Engineer: The site on the thioesterase THEM4 mixes charged strands with proline-rich, partly greasy loops. How does a small helical binder satisfy both kinds of surface?

The target: MNKQPNSRMCFVCGVQNPVGLHLAFYEDHEKEQVIVHVTIPEAYQGYPGVVHGGIIAAILDEVAGRALLIHGSDEDLMVTLKMDIRYRHPTPVGVPLTAVGWVERPGNHRARVAGEIRLPDGTITAQAEMLLARPPDEFRAAWEPEKPYWKVYPDPPGEPGGWAERP

The starting 71-residue minibinder: SSLEGLSPSERRREYARRSKGDDTPAGLAKFTRRVLRQLDDAIRTGSPETRRTAKRAKPFWKRLLRYYLSQ

Modelled complex:
């Protein structure tokens, strides 16, 4: 599977974000999906033992939106206009999770993407459907100084927050 | 177990099929038992951080199981 680039300071993928999740993203070209493997530590729980629902949303937002990269580049990334999340079960901290995302309907100005989070036994704990739109030109201009940091990095040391010592 | 690739209507039907009984006390207990098993696996095979996280999460999931079994 091909590994996708990470950014500098995104909460989900930013390699220099000291409080971020530092997720690594892989492409499965046979299934046309983006895949993440992650175990969420206690620092990101909501109720004790349970991953905070906002963390679930951040993972789904990123993994689903990144599906646009499978057949594109960072120029094709979009901003989220609407996210519909169904929390099917409480997602445990401390359990290896798989998150996946895919494109349901591509487009030049808008796209629909979806994603889900799975336990090791395949149980779906959460799923999202999203409407994305091409960002305003101002967002693209703001991205230009960030491009040098947008590249494929070595796999992270295993857990969210594991990149805190990076420059 | 994935729902990717299904139409919206197919996805709704498949989810309904897979989730039948999930919101009953017995279904919730079954899910909670699976989580406890996965926490035990994480305690056995995980990184130091994962093992610590799983150990600290386990009491909550045990209480949750007892609650559903009492319903």
């Amino acid at each position: 599977m091909n590994k996708q680039p990470n950014s500098r300071m995104c909460f989900v993928c930013g390699v220099q974000n000291p409080v971020g999740l530092h997720l690594a993203f892989y492409e499965d070209h046979e299934k046309e999906q983006v895949i993440v493997h992650v175990t969420i530590p206690e620092a990101y729980q909501g109720y004790p033992g349970v991953v905070h629902g906002g963390i679930i949303a951040a993972i789904l937002d990123e993994v689903a939106g990144r599906a646009l990269l499978i057949h594109g580049s960072d120029e094709d990334l979009m901003v989220t206009l609407k996210m519909d999340i169904r929390y099917r079960h409480p997602t445990p901290v401390g359990v290896p999770l798989t998150a996946v995302g895919w494109v349901e309907r591509p487009g030049n100005h808008r796209a629909r993407v979806a994603g889900e989070i799975r336990l090791p036994d395949g149980t779906i704990t959460a799923q999202a459907e999203m409407l994305l739109a091409r960002p305003p030109d101002e967002f693209r201009a703001a991205w230009e100084p960030e491009k040098p940091y947008w590249k494929v990095y070595p796999d992270p040391p295993g857990e969210p927050g594991g990149w805190a010592e990076r420059p | 177990s994935s729902l990717e690739g299904l139409s919206p209507s197919e996805r709704r039907r498949e989810y309904a099929r897979r989730s039948k009984g999930d919101d009953t006390p017995a279904g919730l207990a079954k899910f909670t038992r699976r989580v406890l098993r996965q926490l035990d696996d994480a305690i056995r095979t995980g990184s130091p951080e994962t093992r610590r996280t799983a150990k600290r999460a386990k009491p909550f999931w045990k209480r949750l199981l007892r609650y559903y079994l009492s319903q």

Analyst: Every structure and binding change here is computed, not measured. Mutated residues are the binder's, and the partners they touch are the target's. Each candidate is compared with the parent sequence, the best design so far.

Engineer: In helix 3, A54 grazes target G94, and F60 rests against P48 and V50. How does A54K+F60L rank?

Analyst: Far below the parent in the prediction, with no reliable bound arrangement. Lysine may crowd the loop, or leucine may cover less, but the two cannot be separated.

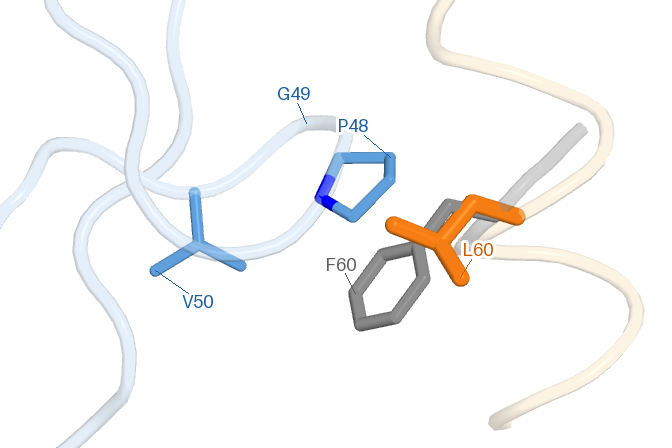
F60L by target P48, G49 and V50, with the old side chain gray, the new one orange and target residues blue. Each close-up shows one of several predicted models, with close polar atoms joined by dashes; the text counts only contacts that most of the models share.

Engineer: Y15, in helix 1, lies against target R88, and A57, in helix 3, skims G49 and V93. Does Y15L+A57M bind more tightly or more loosely?

Analyst: More loosely, as modelled. L15 keeps R88 and adds I124, and M57 reaches E42 and V93. However, binder E4 and R11 lose salt bridges to R118 and E104, which may outweigh those gains.

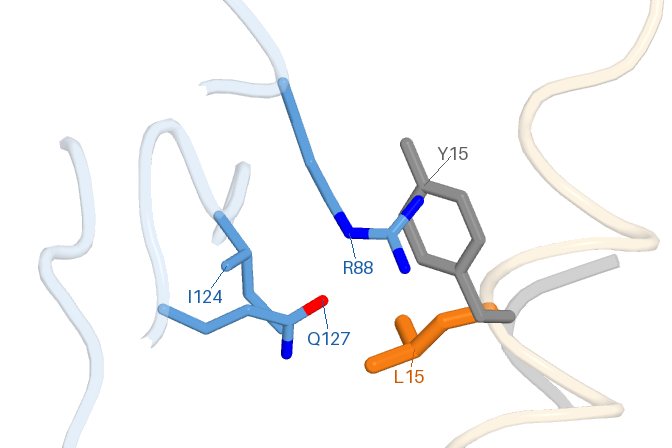
Y15L by target R88, I124 and Q127.

Engineer: S2, in the opening loop, brushes target E116 and R118, and A57 skims G49 and V93. Would S2L+A57L change binding?

Analyst: Yes, it is predicted to be far weaker, without a dependable pose. Both enlargements of A57 accompany losses, suggesting limited room there.

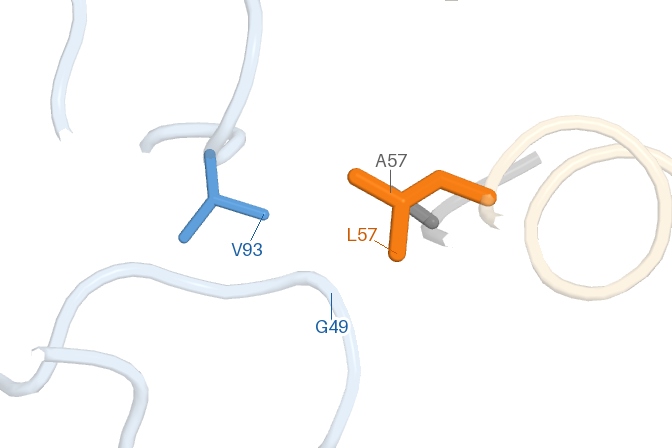
A57L by target G49 and V93.

Engineer: In helix 2, R34 salt-bridges target D121 and hydrogen-bonds T123. Q38 contacts V95, L119, P120 and D121. Does R34K+Q38Y outperform the parent?

Analyst: It does, in the prediction, and becomes the parent sequence. K34 preserves both polar links, while Y38 covers the same patch and hydrogen-bonds the D121 backbone. A ring plausibly suits that greasy surface, though either mutation could be responsible.

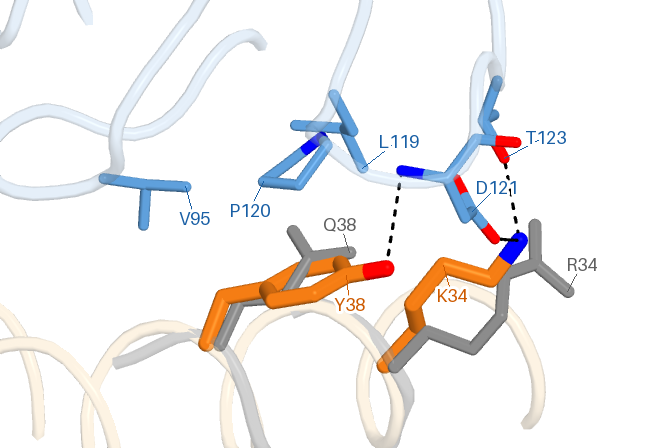
R34K+Q38Y by target V95, L119, P120, D121 and T123.

Engineer: R11, in helix 1, pairs with target E104 and E129. Y38 covers the V95 patch. W61, in helix 3, touches V50, P90 and P92 and hydrogen-bonds the G49 backbone. Does binding go down with R11N+Y38S+W61L?

Analyst: Yes, predicted binding falls steeply, and no trustworthy pose emerges. A charge and two rings disappear together, so none can be singled out.

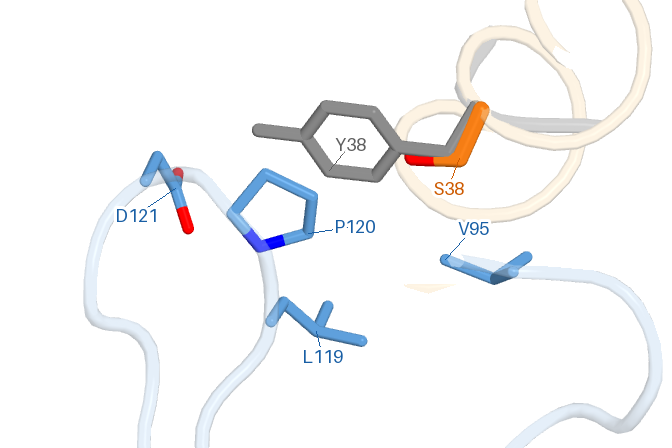
Y38S laid onto the earlier pose, by target V95, L119, P120 and D121.

Engineer: F31, in helix 2, sits against target H89, L119, T123 and T125. T53, in helix 3, meets P41, E42, V93 and G94. Does F31V+T53M compromise binding?

Analyst: Yes, severely, according to the prediction. V31 loses L119 and T125, and M53 loses V93. Valine is probably too short to span the ring's patch, and methionine may fit the loops poorly.

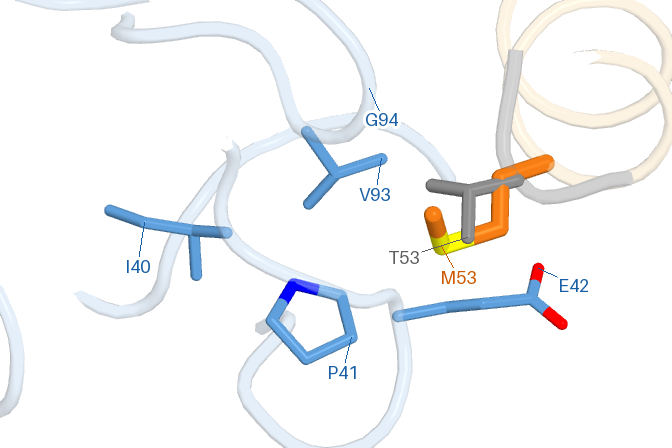
T53M by target P41, E42, V93 and G94.

Engineer: E4, in the opening loop, bonds to target Q33 and R118, near the like charge of E116. L39, in helix 2, touches V95, and E49, in helix 3, touches P41. Where does E4D+L39Q+E49Q rank?

Analyst: About level in the prediction, so the parent stays. D4 adds a salt bridge to K31, Q49 reaches E165, and Q39 only grazes V95. Binder R11 trades E104 and E129 for E116. Gains and losses may cancel.

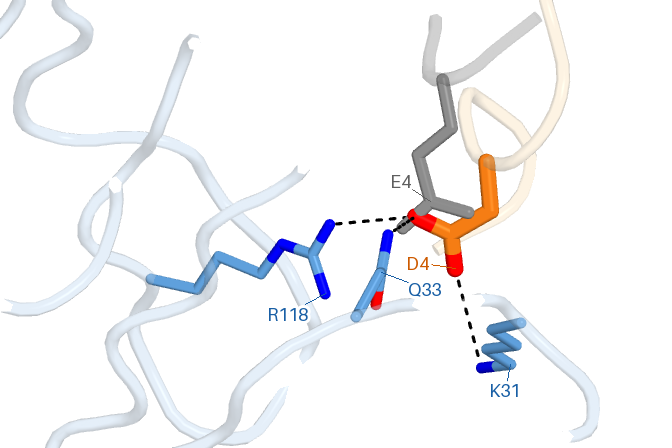
E4D by target K31, Q33 and R118.

Engineer: P8, in helix 1, touches target E104. R11 pairs with E104 and E129, and K34 with D121. Is P8F+R11Q+K34Y tighter or looser?

Analyst: It is expected to be much looser, with no credible placement. Removing two positive charges that face acidic residues is a likely cause, though the bulky F8 could contribute.

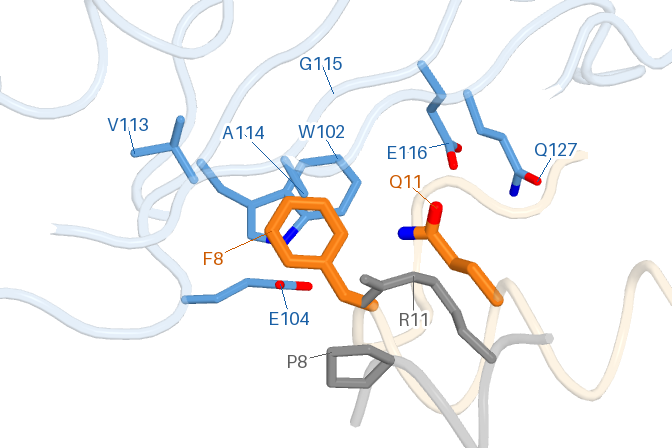
P8F+R11Q laid onto the earlier pose, by target W102, E104, E116 and Q127.

Engineer: E4 bonds to target Q33 and R118, E49 touches P41, and T53 sits among P41, E42, V93 and G94. Does E4Y+E49P+T53N bind any differently?

Analyst: Yes, more weakly, as computed. Y4 finds K31 and W102 instead, P49 has no lasting partner, and N53 hydrogen-bonds the E42 backbone but leaves V93 and G94. Helix 3 probably sits less snugly.

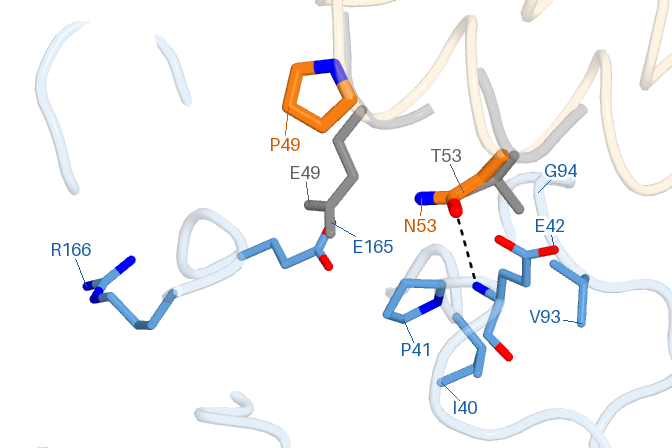
E49P+T53N by target P41, E42, V93 and G94.

Engineer: E4 pairs with target R118 but sits near E116. Y38 covers V95, L119, P120 and D121, and F60 touches P48 and V50. Does E4Q+Y38A+F60I beat the parent?

Analyst: Yes, it is predicted to, and all three mutations carry forward. Q4 hydrogen-bonds Q33 and the K31 backbone and touches W102, while binder L3 gains a backbone hydrogen bond to E116. A38 and I60 both touch less than before, so relieving repulsion near E116 is a plausible, unisolated explanation.

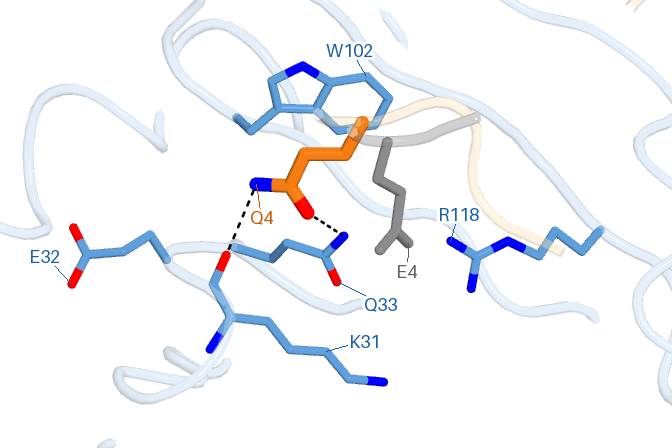
E4Q by target K31, E32, Q33, W102 and R118.

Engineer: S2 now hydrogen-bonds target R118, K34 links D121 and T123, and neighbouring V35 touches P92. Does binding drop with S2N+K34T+V35I?

Analyst: Yes, modelled binding drops. I35 adds L119, but N2 has no steady partner, and T34 gives up both polar links. A short, neutral threonine probably cannot replace lysine beside D121.

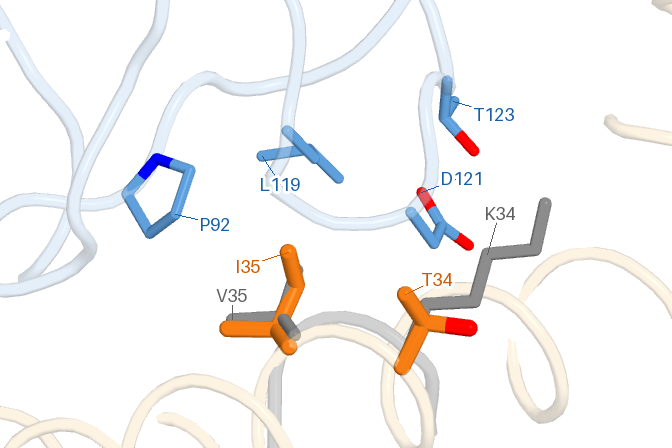
K34T+V35I by target P92, L119, D121 and T123.

Engineer: D22, in the loop after helix 1, touches target H89, and A38 touches V95 and P120. Does D22E+A38V hurt binding?

Analyst: It does, in the prediction. E22 adds a hydrogen bond to H89 and V38 keeps alanine's partners, so the contacts don't explain the loss.

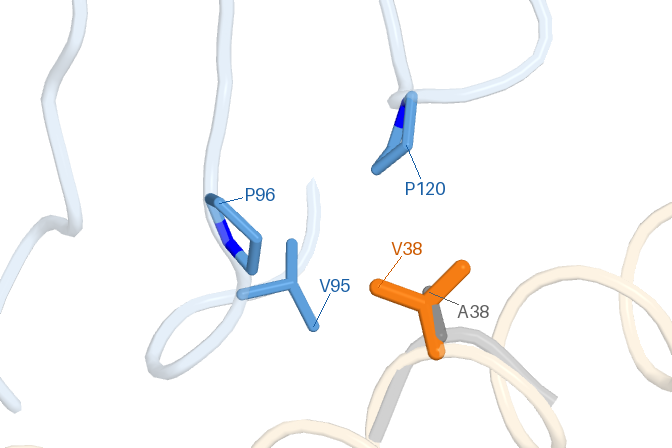
A38V by target V95, P96 and P120.

Engineer: In the opening loop, L3 holds target E116 and I124, and Q4 holds K31, Q33 and W102. T53 meets P41, V93 and G94. How does L3S+Q4Y+T53H rank?

Analyst: Its predicted rank is below the parent. S3 and Y4 make only glancing contact, and H53 keeps just P41. Two separate footholds seem to loosen.

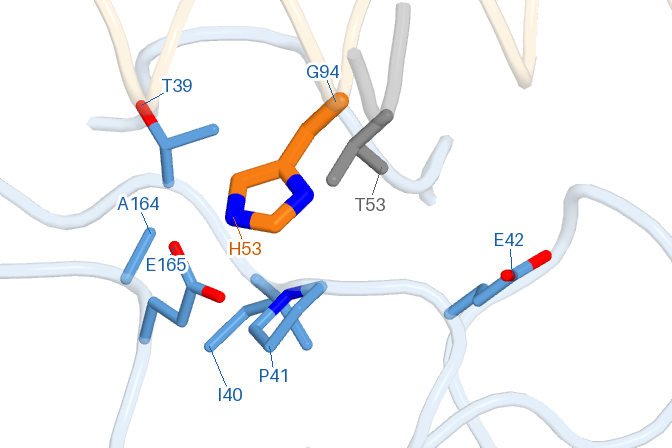
T53H by target T39, P41, E42 and G94.

Engineer: S1 brushes target G122 and I124, L3 holds E116 and I124, and Y15 lies against R88 and Q127. Is S1E+L3A+Y15R tighter or looser?

Analyst: Looser, by the prediction. The pose shifts, none of the new residues keeps a stable contact, and binder Q4 loses its hydrogen bonds. R88 may repel the new arginine, and trimming L3 may free the loop.

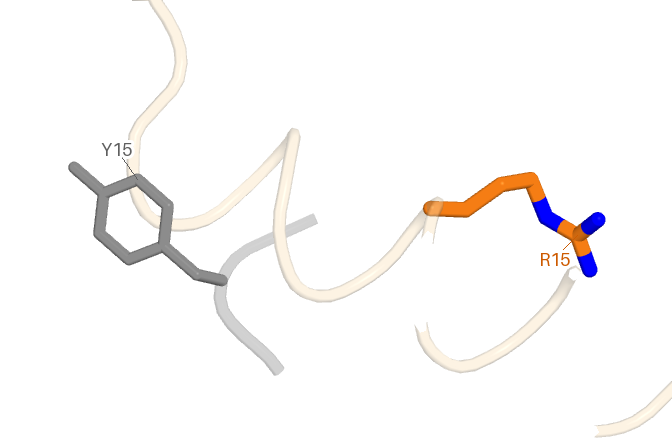
Y15R, with the old binder laid onto the new pose and no target residue close enough to draw.

Engineer: With S1 brushing target G122 and I124, and Y15 against R88 and Q127, would S1G+Y15W make a difference?

Analyst: Essentially none is predicted, and the parent stays. G1 grazes I124, while W15 keeps R88 and trades Q127 for I124. One ring seems to serve about as well as another.

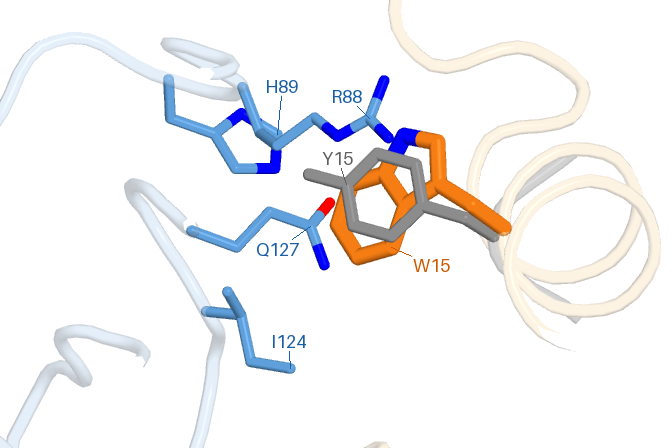
Y15W by target R88, H89, I124 and Q127.

Engineer: Y15 lies against target R88 and Q127, A38 touches V95 and P120, and L39 touches G94 and V95. Does Y15E+A38L+L39F outperform the parent?

Analyst: Yes, in the prediction, and it becomes the parent sequence. E15 salt-bridges R88 and hydrogen-bonds Q127, and binder R18 gains a salt bridge to E116. L38 adds L119, and F39 reaches P92. Charge pairing and fuller hydrophobic cover may both help.

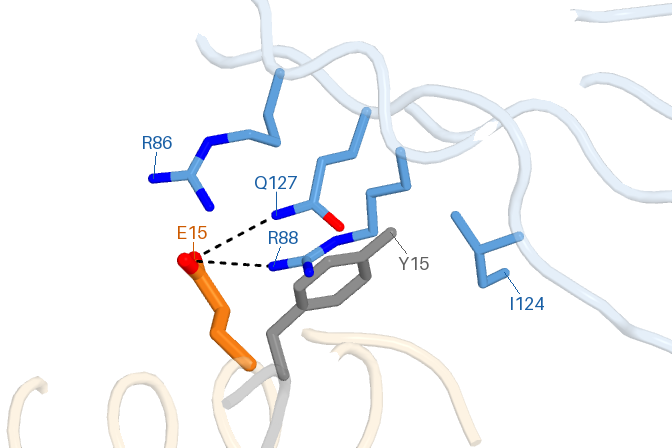
Y15E by target R86, R88, I124 and Q127.

Engineer: S2 touches target W102, K34 links D121 and T123, and E49 touches P41. Does binding fall with S2R+K34F+E49F?

Analyst: Yes, computed binding falls sharply. F34 touches L119 and D121 without either polar link, F49 adds T39, and R2 only skims I124. Binder L3 and Q4 lose hydrogen bonds too. The added greasy contact apparently cannot repay these losses.

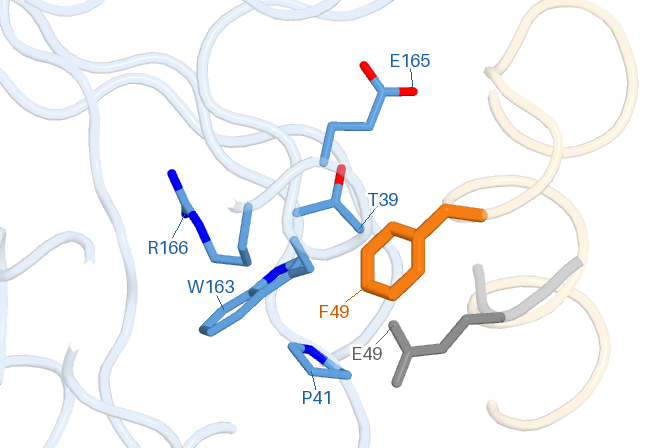
E49F by target T39, P41, W163 and E165.

Engineer: Which design comes out best overall?

Analyst: The one carrying E4Q+Y15E+R34K+Q38L+L39F+F60I relative to the start. It is predicted to bind far better, with a confidently modelled interface.

Its sequence: SSLQGLSPSERRREEARRSKGDDTPAGLAKFTRKVLRLFDDAIRTGSPETRRTAKRAKPIWKRLLRYYLSQ

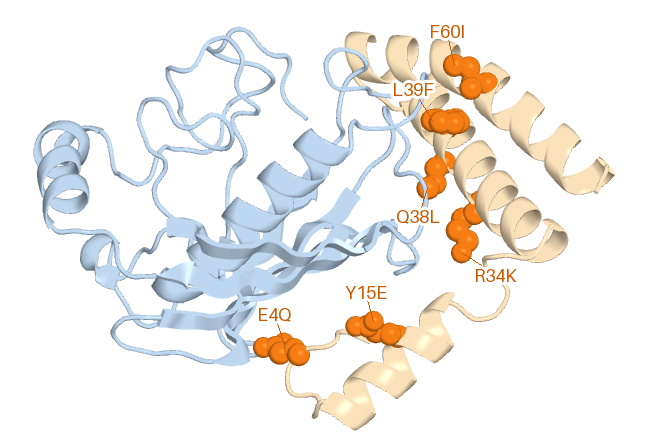
The final complex, with the target pale blue, the binder pale orange and side chains that differ from the start as orange spheres.

Engineer: What does this target want from a binder?

Analyst: The predictions favor matched charges around a hydrophobic centre, though mutations come in groups, so individual preferences are inferred. Binder R11 faces target E104 and E129, glutamate at 15 faces R88, and a positive residue at 34 faces D121. In the opening loop, leucine at 3 and neutral glutamine at 4 suit the surface around W102 and E116.

In the centre, binder F31 covers target H89 and L119, while V35, L38 and F39 cover P92, V95 and P120. Position 38 accepts quite different sizes. In helix 3, the favored designs keep compact T53 between the target's loops and W61 against P90 and P92.

The predictions argue against removing the charge at 11 or 34, shrinking 3 or 31, putting arginine at 15, or enlarging 53, 54 or 57.